The target was a leucine-rich repeat domain-containing protein from Porphyromonas levii, possibly represented here by a single domain. Its site consisted mostly of loops, which mixed aromatic and charged side chains, with a small helical region at one edge. The starting minibinder, 92 residues long, met it through its second and fourth helices, a loop and its fifth helix.

Target sequence: MNNRDYYQKLTDWSTYSSWPYSRLYDEYGVAYSSDGKVLLDASQIKVECYSIPQGTEVIASYAFDESSVRSIQISEGVVAIGDNAFANMENLEYISFPQSSLTHIGDCAFYSCEKLKRVEVPEGIYHLVGTFQCCYRLEHVILPNSLRLIDGAFRECYALENIVIPEGVEEIKNEAFKFSGLRL

Starting binder sequence: VDMNKIFEKVKEKAEKHAEEHDGIISNFDIFDISEEVYDEIAEEFEEEFEEMSEGDKRQVFIVAQAASKEEVKKLIQEGKLVMKNSPGAKLR

Predicted complex (target, then binder):
């Protein structure tokens, strides 16, 4: 199983139980796997600030899709963020990543986070694929030295006027910055 | 630029996508639809488009993207599309 298939299975809801088996819910209505390690569904959360609790290891694909949260702290120990995990979070202004545990950010994980202004991608992330597409207000991006591929990750980042590309990046697909604020 | 043309083209392409890809769509597909619509508008309204500022040209794309997102949302509500790798996609 290649790395892509591994992470897709790891972040897939169905890996941790067949729907609609029992789930653990925290005080904010966020659904977790029965062992507390996988954040499955935060789409109905109503608080403005949410700190993902210690012990969480995986954030499932689409877990926060269309969530109204404005600020998220991702706990140390989270190793994988699924595809579209934070997609369409129209109010998200701040995200903090774990310093050392994160090894995978899924395709389009922050798709259409329209108010997100800055992001620091942690070391250990090798690929950004559609990751910040439609982050209309994103203006400050720090990329890790581990980064190797940028594939469509900054499409329509209209406010992104400059970015430092780490020298280890091996491939930037031309559309990576299409309709961004960067000068051509 | 005729905004109704943008909405018509988006509708056509989104419906075609649903037919050709078993009702599964990704965020990359939504961008591709928007880009195809943008390019066709730029061609059909070439003189007008060449006189636009870069900001006004971006506004045309912003409308195409908003229309694409809206049409995809509508088709999902109608059961004709589902987002790739979503829980709904696994049930198909």
């Amino acid at each position: 199983m290649n790395n892509r298939d591994y992470y897709q299975k790891l972040t897939d809801w169905s890996t941790y139980s067949s729907w609609p088996y029992s789930r653990l819910y925290d005080e904010y209505g966020v659904a977790y796997s029965s062992d507390g390690k996988v954040l499955l569904d935060a789409s109905q959360i109503k608080v403005e600030c949410y700190s993902i609790p210690q012990g969480t290891e995986v954030i499932a694909s689409y877990a926060f899709d269309e969530s109204s949260v404005r600020s998220i702290q991702i706990s140390e120990g989270v190793v994988a963020i699924g595809d579209n995990a934070f997609a369409n979070m129209e109010n998200l202004e701040y995200i903090s990543f774990p310093q050392s545990s994160l090894t995978h950010i899924g395709d389009c994980a922050f798709y259409s986070c329209e108010k997100l202004k800055r992001v620091e991608v942690p070391e250990g992330i090798y690929h950004l694929v559609g990751t910040f597409q439609c982050c209309y207000r994103l203006e400050h991006v720090i990329l890790p030295n581990s980064l190797r591929l940028i594939d469509g990750a900054f499409r329509e980042c209209y406010a992104l006027e400059n970015i430092v590309i780490p020298e280890g990046v091996e491939e930037i697909k031309n559309e990576a910055f299409k309709f961004s604020g960067l000068r051509l | 630029v005729d905004m109704n043309k943008i909405f018509e083209k988006v509708k056509e392409k989104a419906e075609k996508h649903a037919e050709e890809h078993d009702g599964i769509i990704s965020n990359f597909d939504i961008f591709d639809i928007s880009e195809e619509v943008y390019d066709e508008i730029a061609e059909e309204f070439e003189e007008e488009f060449e006189e636009m500022s870069e900001g006004d040209k971006r506004q045309v794309f912003i409308v195409a993207q908003a229309a694409s997102k809206e049409e995809v949302k509508k088709l999902i509500q109608e059961g004709k599309l589902v987002m790739k790798n979503s829980p709904g996609a696994k049930l198909r």

All structures were models, and every effect on binding was predicted from them rather than measured. Each variant was made from the running best and compared with it, and all swaps were in the binder.

## Variant 1: Phe61→Met

Phe61→Met, in helix 4, was computed to be strongly favorable and became the running best. Both side chains lay against target Glu156 and Phe179, while binder Gln65 moved its hydrogen bond from target Glu156 to Tyr111. Small adjustments around the flexible methionine may have helped, but the contacts did not explain so large a gain.

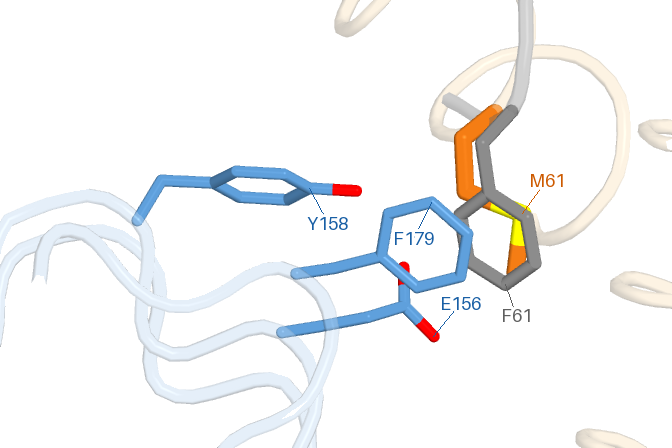
Phe61→Met near target Glu156 and Phe179, with the old side chain gray, the new one orange and target residues blue. Throughout, dashed lines are the polar contacts of just the one model drawn; some don't hold up in repeat predictions, and the text doesn't count them.

## Variant 2: Asn27→Tyr

In helix 2, Asn27→Tyr was computed to be unfavorable. Asparagine had hydrogen-bonded to target Asn84. Tyrosine only rested against it, bonded instead to target Asn88 and Gln133, and still touched Cys108 and Tyr111. The rigid ring may have fitted poorly despite its extra bonds.

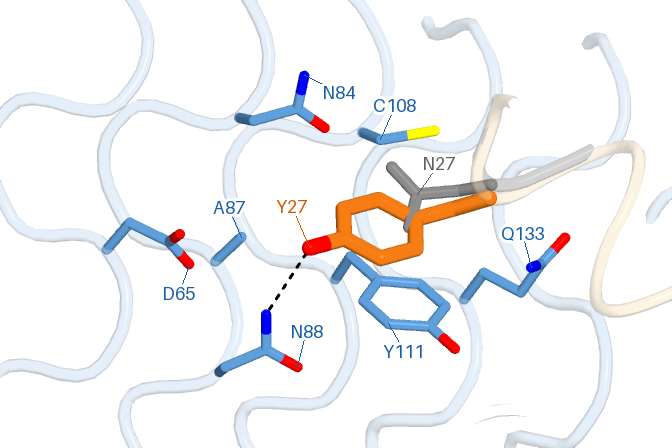
Asn27→Tyr among target Asn84, Asn88, Cys108, Tyr111 and Gln133.

## Variant 3: Glu35→Arg

The helix 2 swap Glu35→Arg was computed to be strongly unfavorable, and the binder could no longer be placed reliably. Glutamate had formed a salt bridge with target Lys178, despite the nearby negative charge of Glu175. Reversing the charge probably turned that attraction into repulsion.

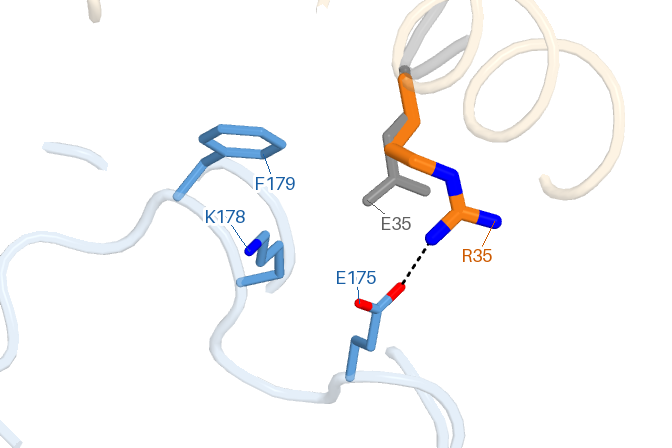
Glu35→Arg beside target Glu175, Lys178 and Phe179.

## Variant 4: Lys84→Asn and Ser86→Glu

Together, the loop swaps Lys84→Asn and Ser86→Glu were computed to be strongly unfavorable, leaving the binding geometry uncertain. Lys84 had made a backbone hydrogen bond to target Tyr62, and Ser86 had nestled against the same residue. The loop may have been disturbed, but neither swap could be blamed individually.

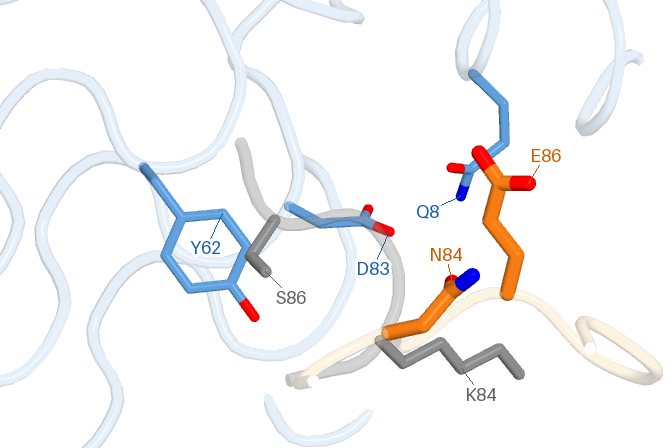
Lys84→Asn and Ser86→Glu, overlaid on the earlier design's pose, near target Gln8, Tyr62 and Asp83.

## Variant 5: Phe28→Tyr

Adding a hydroxyl in helix 2 through Phe28→Tyr was computed to be strongly unfavorable. The ring stayed against target Cys108, Val129, Gly130 and Arg155, lost Gly152, and gained hydrogen bonds to Asp151 and Asn174. Those bonds may not have repaid the cost of stripping water from a polar group.

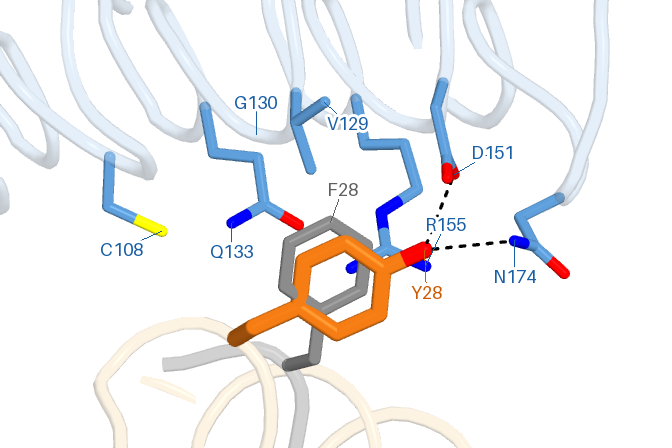
Phe28→Tyr with target Cys108, Val129, Gly130, Asp151 and Asn174.

## Variant 6: Gln65→His and Lys90→His

Gln65→His in helix 4, paired with Lys90→His in helix 5, was computed to be favorable, and both were carried forward. Like glutamine, His65 hydrogen-bonded to target Tyr111 and touched Cys134. It gave up Glu156 but added a bond to Tyr136 and packed against Tyr111, as suits a polar ring between tyrosines. His90 replaced a salt bridge to target Asp12 with a hydrogen bond and touched Ser14. Either swap could have supplied the gain.

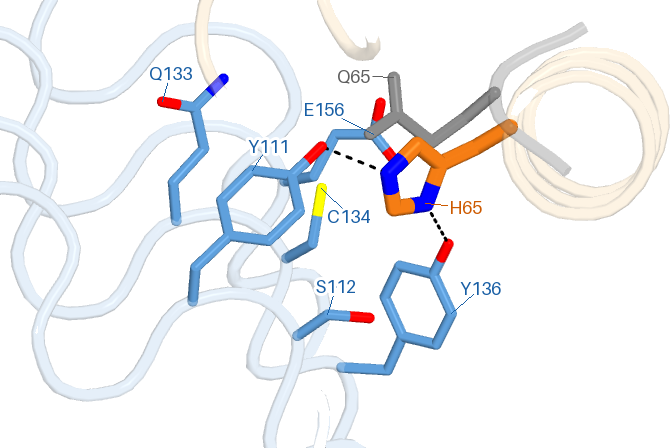
Gln65→His among target Tyr111, Cys134, Tyr136 and Glu156.

## Variant 7: Glu35→Gln and Lys84→Leu

Combining Glu35→Gln with Lys84→Leu was computed to be strongly unfavorable. Gln35 touched target Phe179 but offered Lys178 a neutral hydrogen bond in place of the salt bridge. Leu84 preserved the backbone bond to target Tyr62. The missing negative charge was a plausible cause, consistent with variant 3, although leucine may also have contributed.

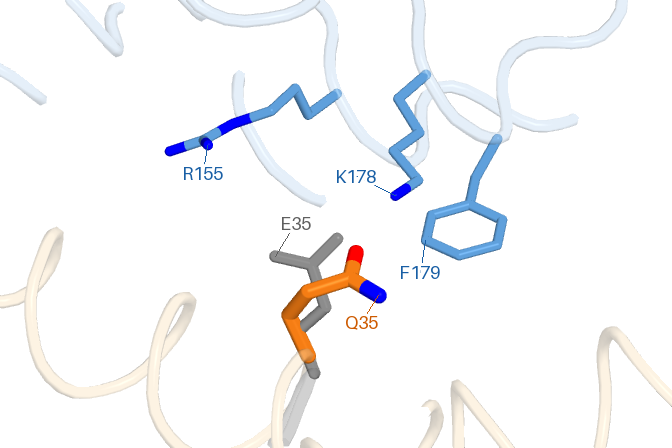
Glu35→Gln beside target Arg155, Lys178 and Phe179.

## Variant 8: Lys74→Glu

Lys74→Glu, in helix 4, was computed to be unfavorable. Neither side chain touched the target consistently. Elsewhere, binder Asn27 lost its backbone bond to target Tyr111 while other contacts formed, so the contacts gave no clear explanation.

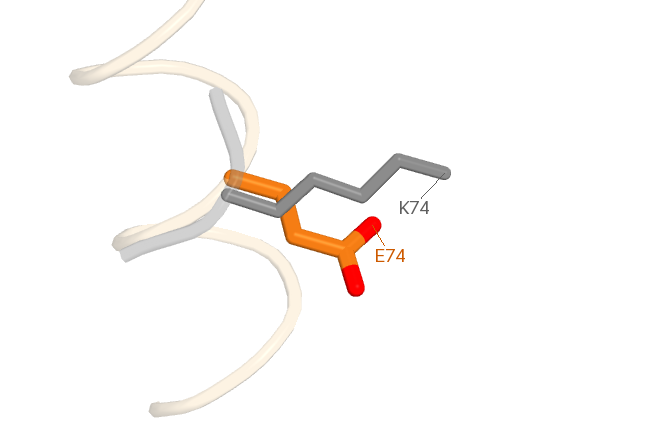
Lys74→Glu, with no target residue near enough to be drawn.

## Variant 9: Phe28→Ile

Phe28→Ile was computed to be about neutral and was not retained. Phenylalanine had covered target Asp107, Cys108, Val129 and Gly130, whereas isoleucine reached only Cys108. Given the tyrosine result, nonpolar character seemed to matter more here than an aromatic ring.

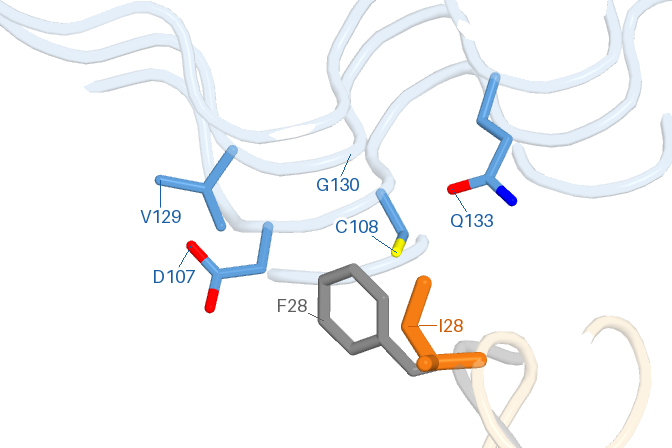
Phe28→Ile facing target Asp107, Cys108, Val129 and Gly130.

## Variant 10: Met61→Phe

The reversion Met61→Phe was computed to be favorable and became the running best. Methionine had touched target Glu156 and Phe179, while the restored ring lay against Glu156 and Cys134. Both histidines had been introduced since variant 1, so the preference probably depended on context, perhaps on His65 one helical turn away.

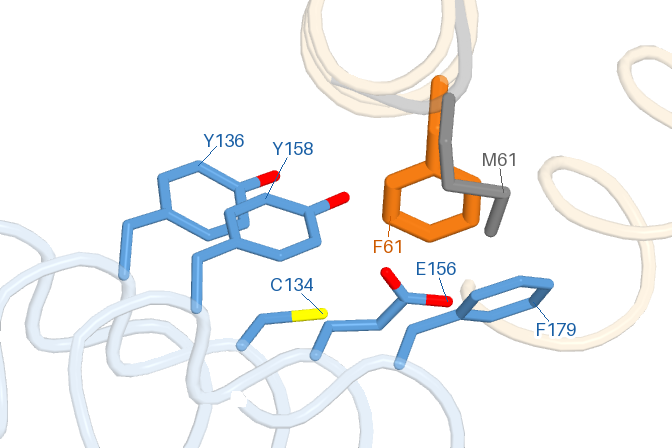
Met61→Phe near target Cys134, Glu156 and Phe179.

## Variant 11: Asn27→Met

The effect of Asn27→Met was computed to be negligible, and asparagine stayed. Methionine lost the hydrogen bonds to target Asn84 and Tyr111 but lay against Cys108 and Tyr111. Flexible nonpolar packing may have compensated in a way that the bulkier tyrosine could not.

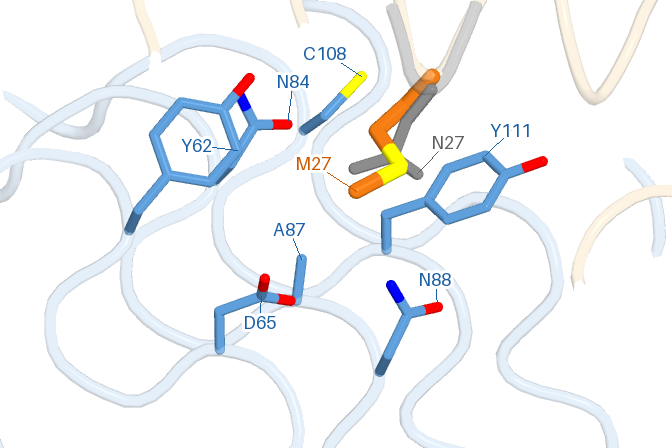
Asn27→Met near target Asn84, Cys108 and Tyr111.

## Variant 12: Met83→Tyr

In the loop, Met83→Tyr was computed to be unfavorable. Both residues leaned on target Tyr62, so the ring added no partner. Its rigidity may have been a drawback, though the contacts showed no cause.

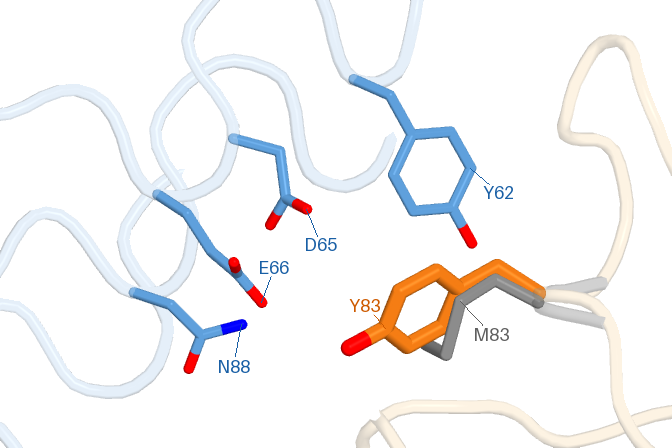
Met83→Tyr beside target Tyr62, Asp65 and Glu66.

## Variant 13: Arg58→Gln and His90→Arg

Arg58→Gln in helix 4 and His90→Arg were computed to be jointly neutral and were left behind. Gln58 kept the contact with target Tyr158. Arg90 exchanged contact with target Ser14 for packing on Trp13 and a salt bridge to Asp12. Both positions may have been tolerant, or opposing effects may have canceled.

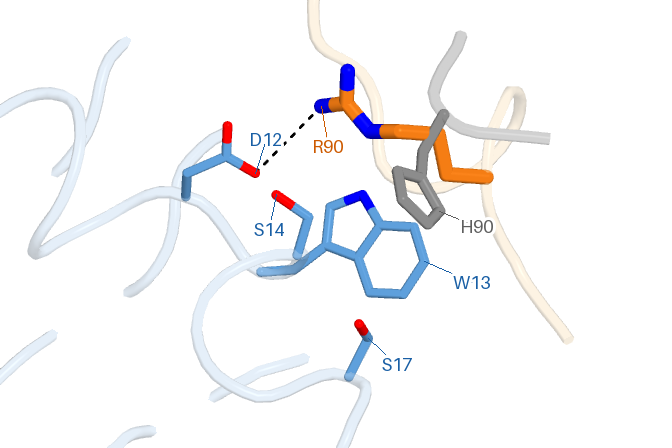
His90→Arg near target Asp12, Trp13 and Ser14.

## Variant 14: Met83→Lys

Met83→Lys was computed to make little difference and was not adopted. Lysine, also long and flexible, stayed against target Tyr62 and added salt bridges to target Asp65 and Glu66. Competition from water may have limited their value.

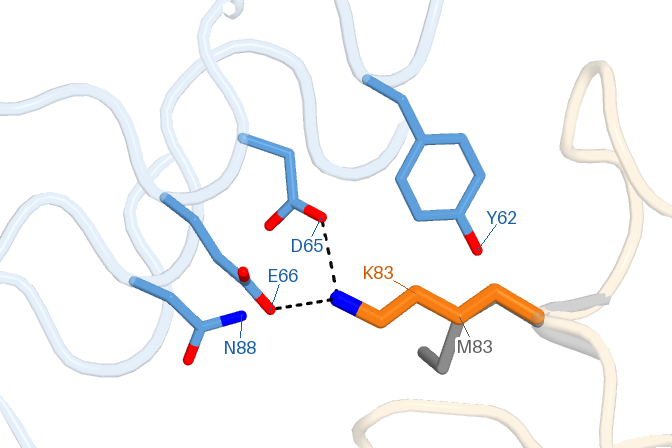
Met83→Lys with target Tyr62, Asp65 and Glu66.

## Variant 15: Asn85→Leu

The loop swap Asn85→Leu was computed to be strongly unfavorable. Asparagine had only grazed target Gln8 and Tyr62. Leucine settled against Tyr62, while binder Ser86 lost its contact there and binder Asn27 lost its backbone bond to target Tyr111. Asparagine may have supported a loop shape that leucine disrupted.

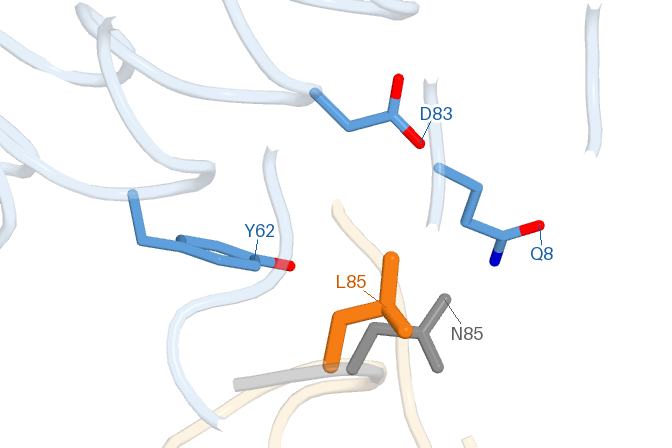
Asn85→Leu near target Gln8, Tyr62 and Asp83.

## Variant 16: Phe31→Gly

Removing a helix 2 side chain through Phe31→Gly was computed to be roughly neutral, and the running best stood. The ring had touched target Tyr111, Gln133, Cys134, Arg155 and Glu156, whereas glycine made only a backbone hydrogen bond to Tyr111. The contacts did not explain why so much packing was dispensable.

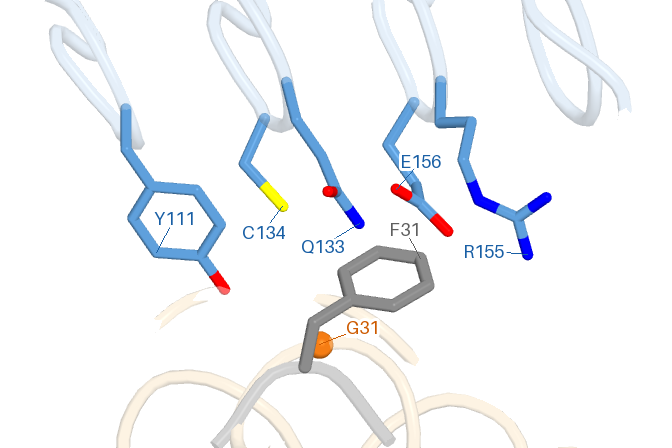
Phe31→Gly facing target Tyr111, Gln133, Cys134, Arg155 and Glu156.

## Variant 17: Phe28→Ala and Lys73→Pro

The pair Phe28→Ala and Lys73→Pro was computed to be strongly unfavorable. Alanine lost the packing around target Cys108, and proline removed a salt bridge to target Glu66. Proline may also have distorted helix 4, and the two effects could not be separated.

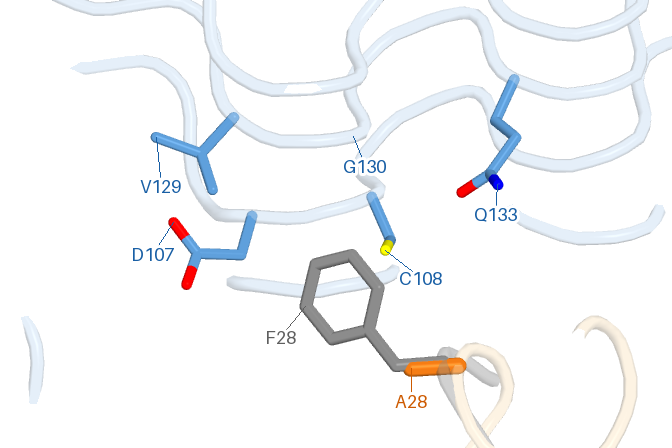
Phe28→Ala opposite target Asp107, Cys108, Val129 and Gly130.

## Final design and target preferences

Variant 10 was the best overall, with a confidently modeled interface and far better predicted binding than the start. Because position 61 had reverted, only Gln65→His and Lys90→His distinguished the two.

Final binder sequence: VDMNKIFEKVKEKAEKHAEEHDGIISNFDIFDISEEVYDEIAEEFEEEFEEMSEGDKRQVFIVAHAASKEEVKKLIQEGKLVMKNSPGAHLR

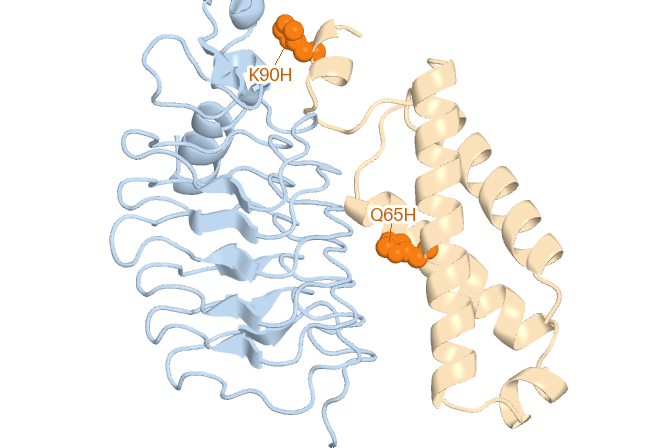
The final complex, with the target pale blue, the binder pale orange and side chains that differ from the start as orange spheres.

On helix 2, the predictions favored a sizable nonpolar residue at position 28, against target Cys108, and a negative charge at 35, facing target Lys178 and Arg155. Position 27 accepted asparagine or methionine, and Phe31 mattered less than its contacts implied.

On helix 4, they favored a hydrophobic residue at 61, with phenylalanine preferred once both histidines were present. His65 bridged target Tyr111 and Tyr136, though its benefit was never separated from that of His90. Lys69 and Lys73 complemented target Glu114 and Glu66, but neither was tested alone. In the loop, the predictions favored a long, flexible side chain at 83 and keeping Lys84, Asn85 and Ser86 near target Tyr62.

They argued against tyrosine at 27, 28 or 83, arginine at 35, glutamate at 74 and leucine at 85. Extra hydrogen bonds or salt bridges did not by themselves improve predicted binding.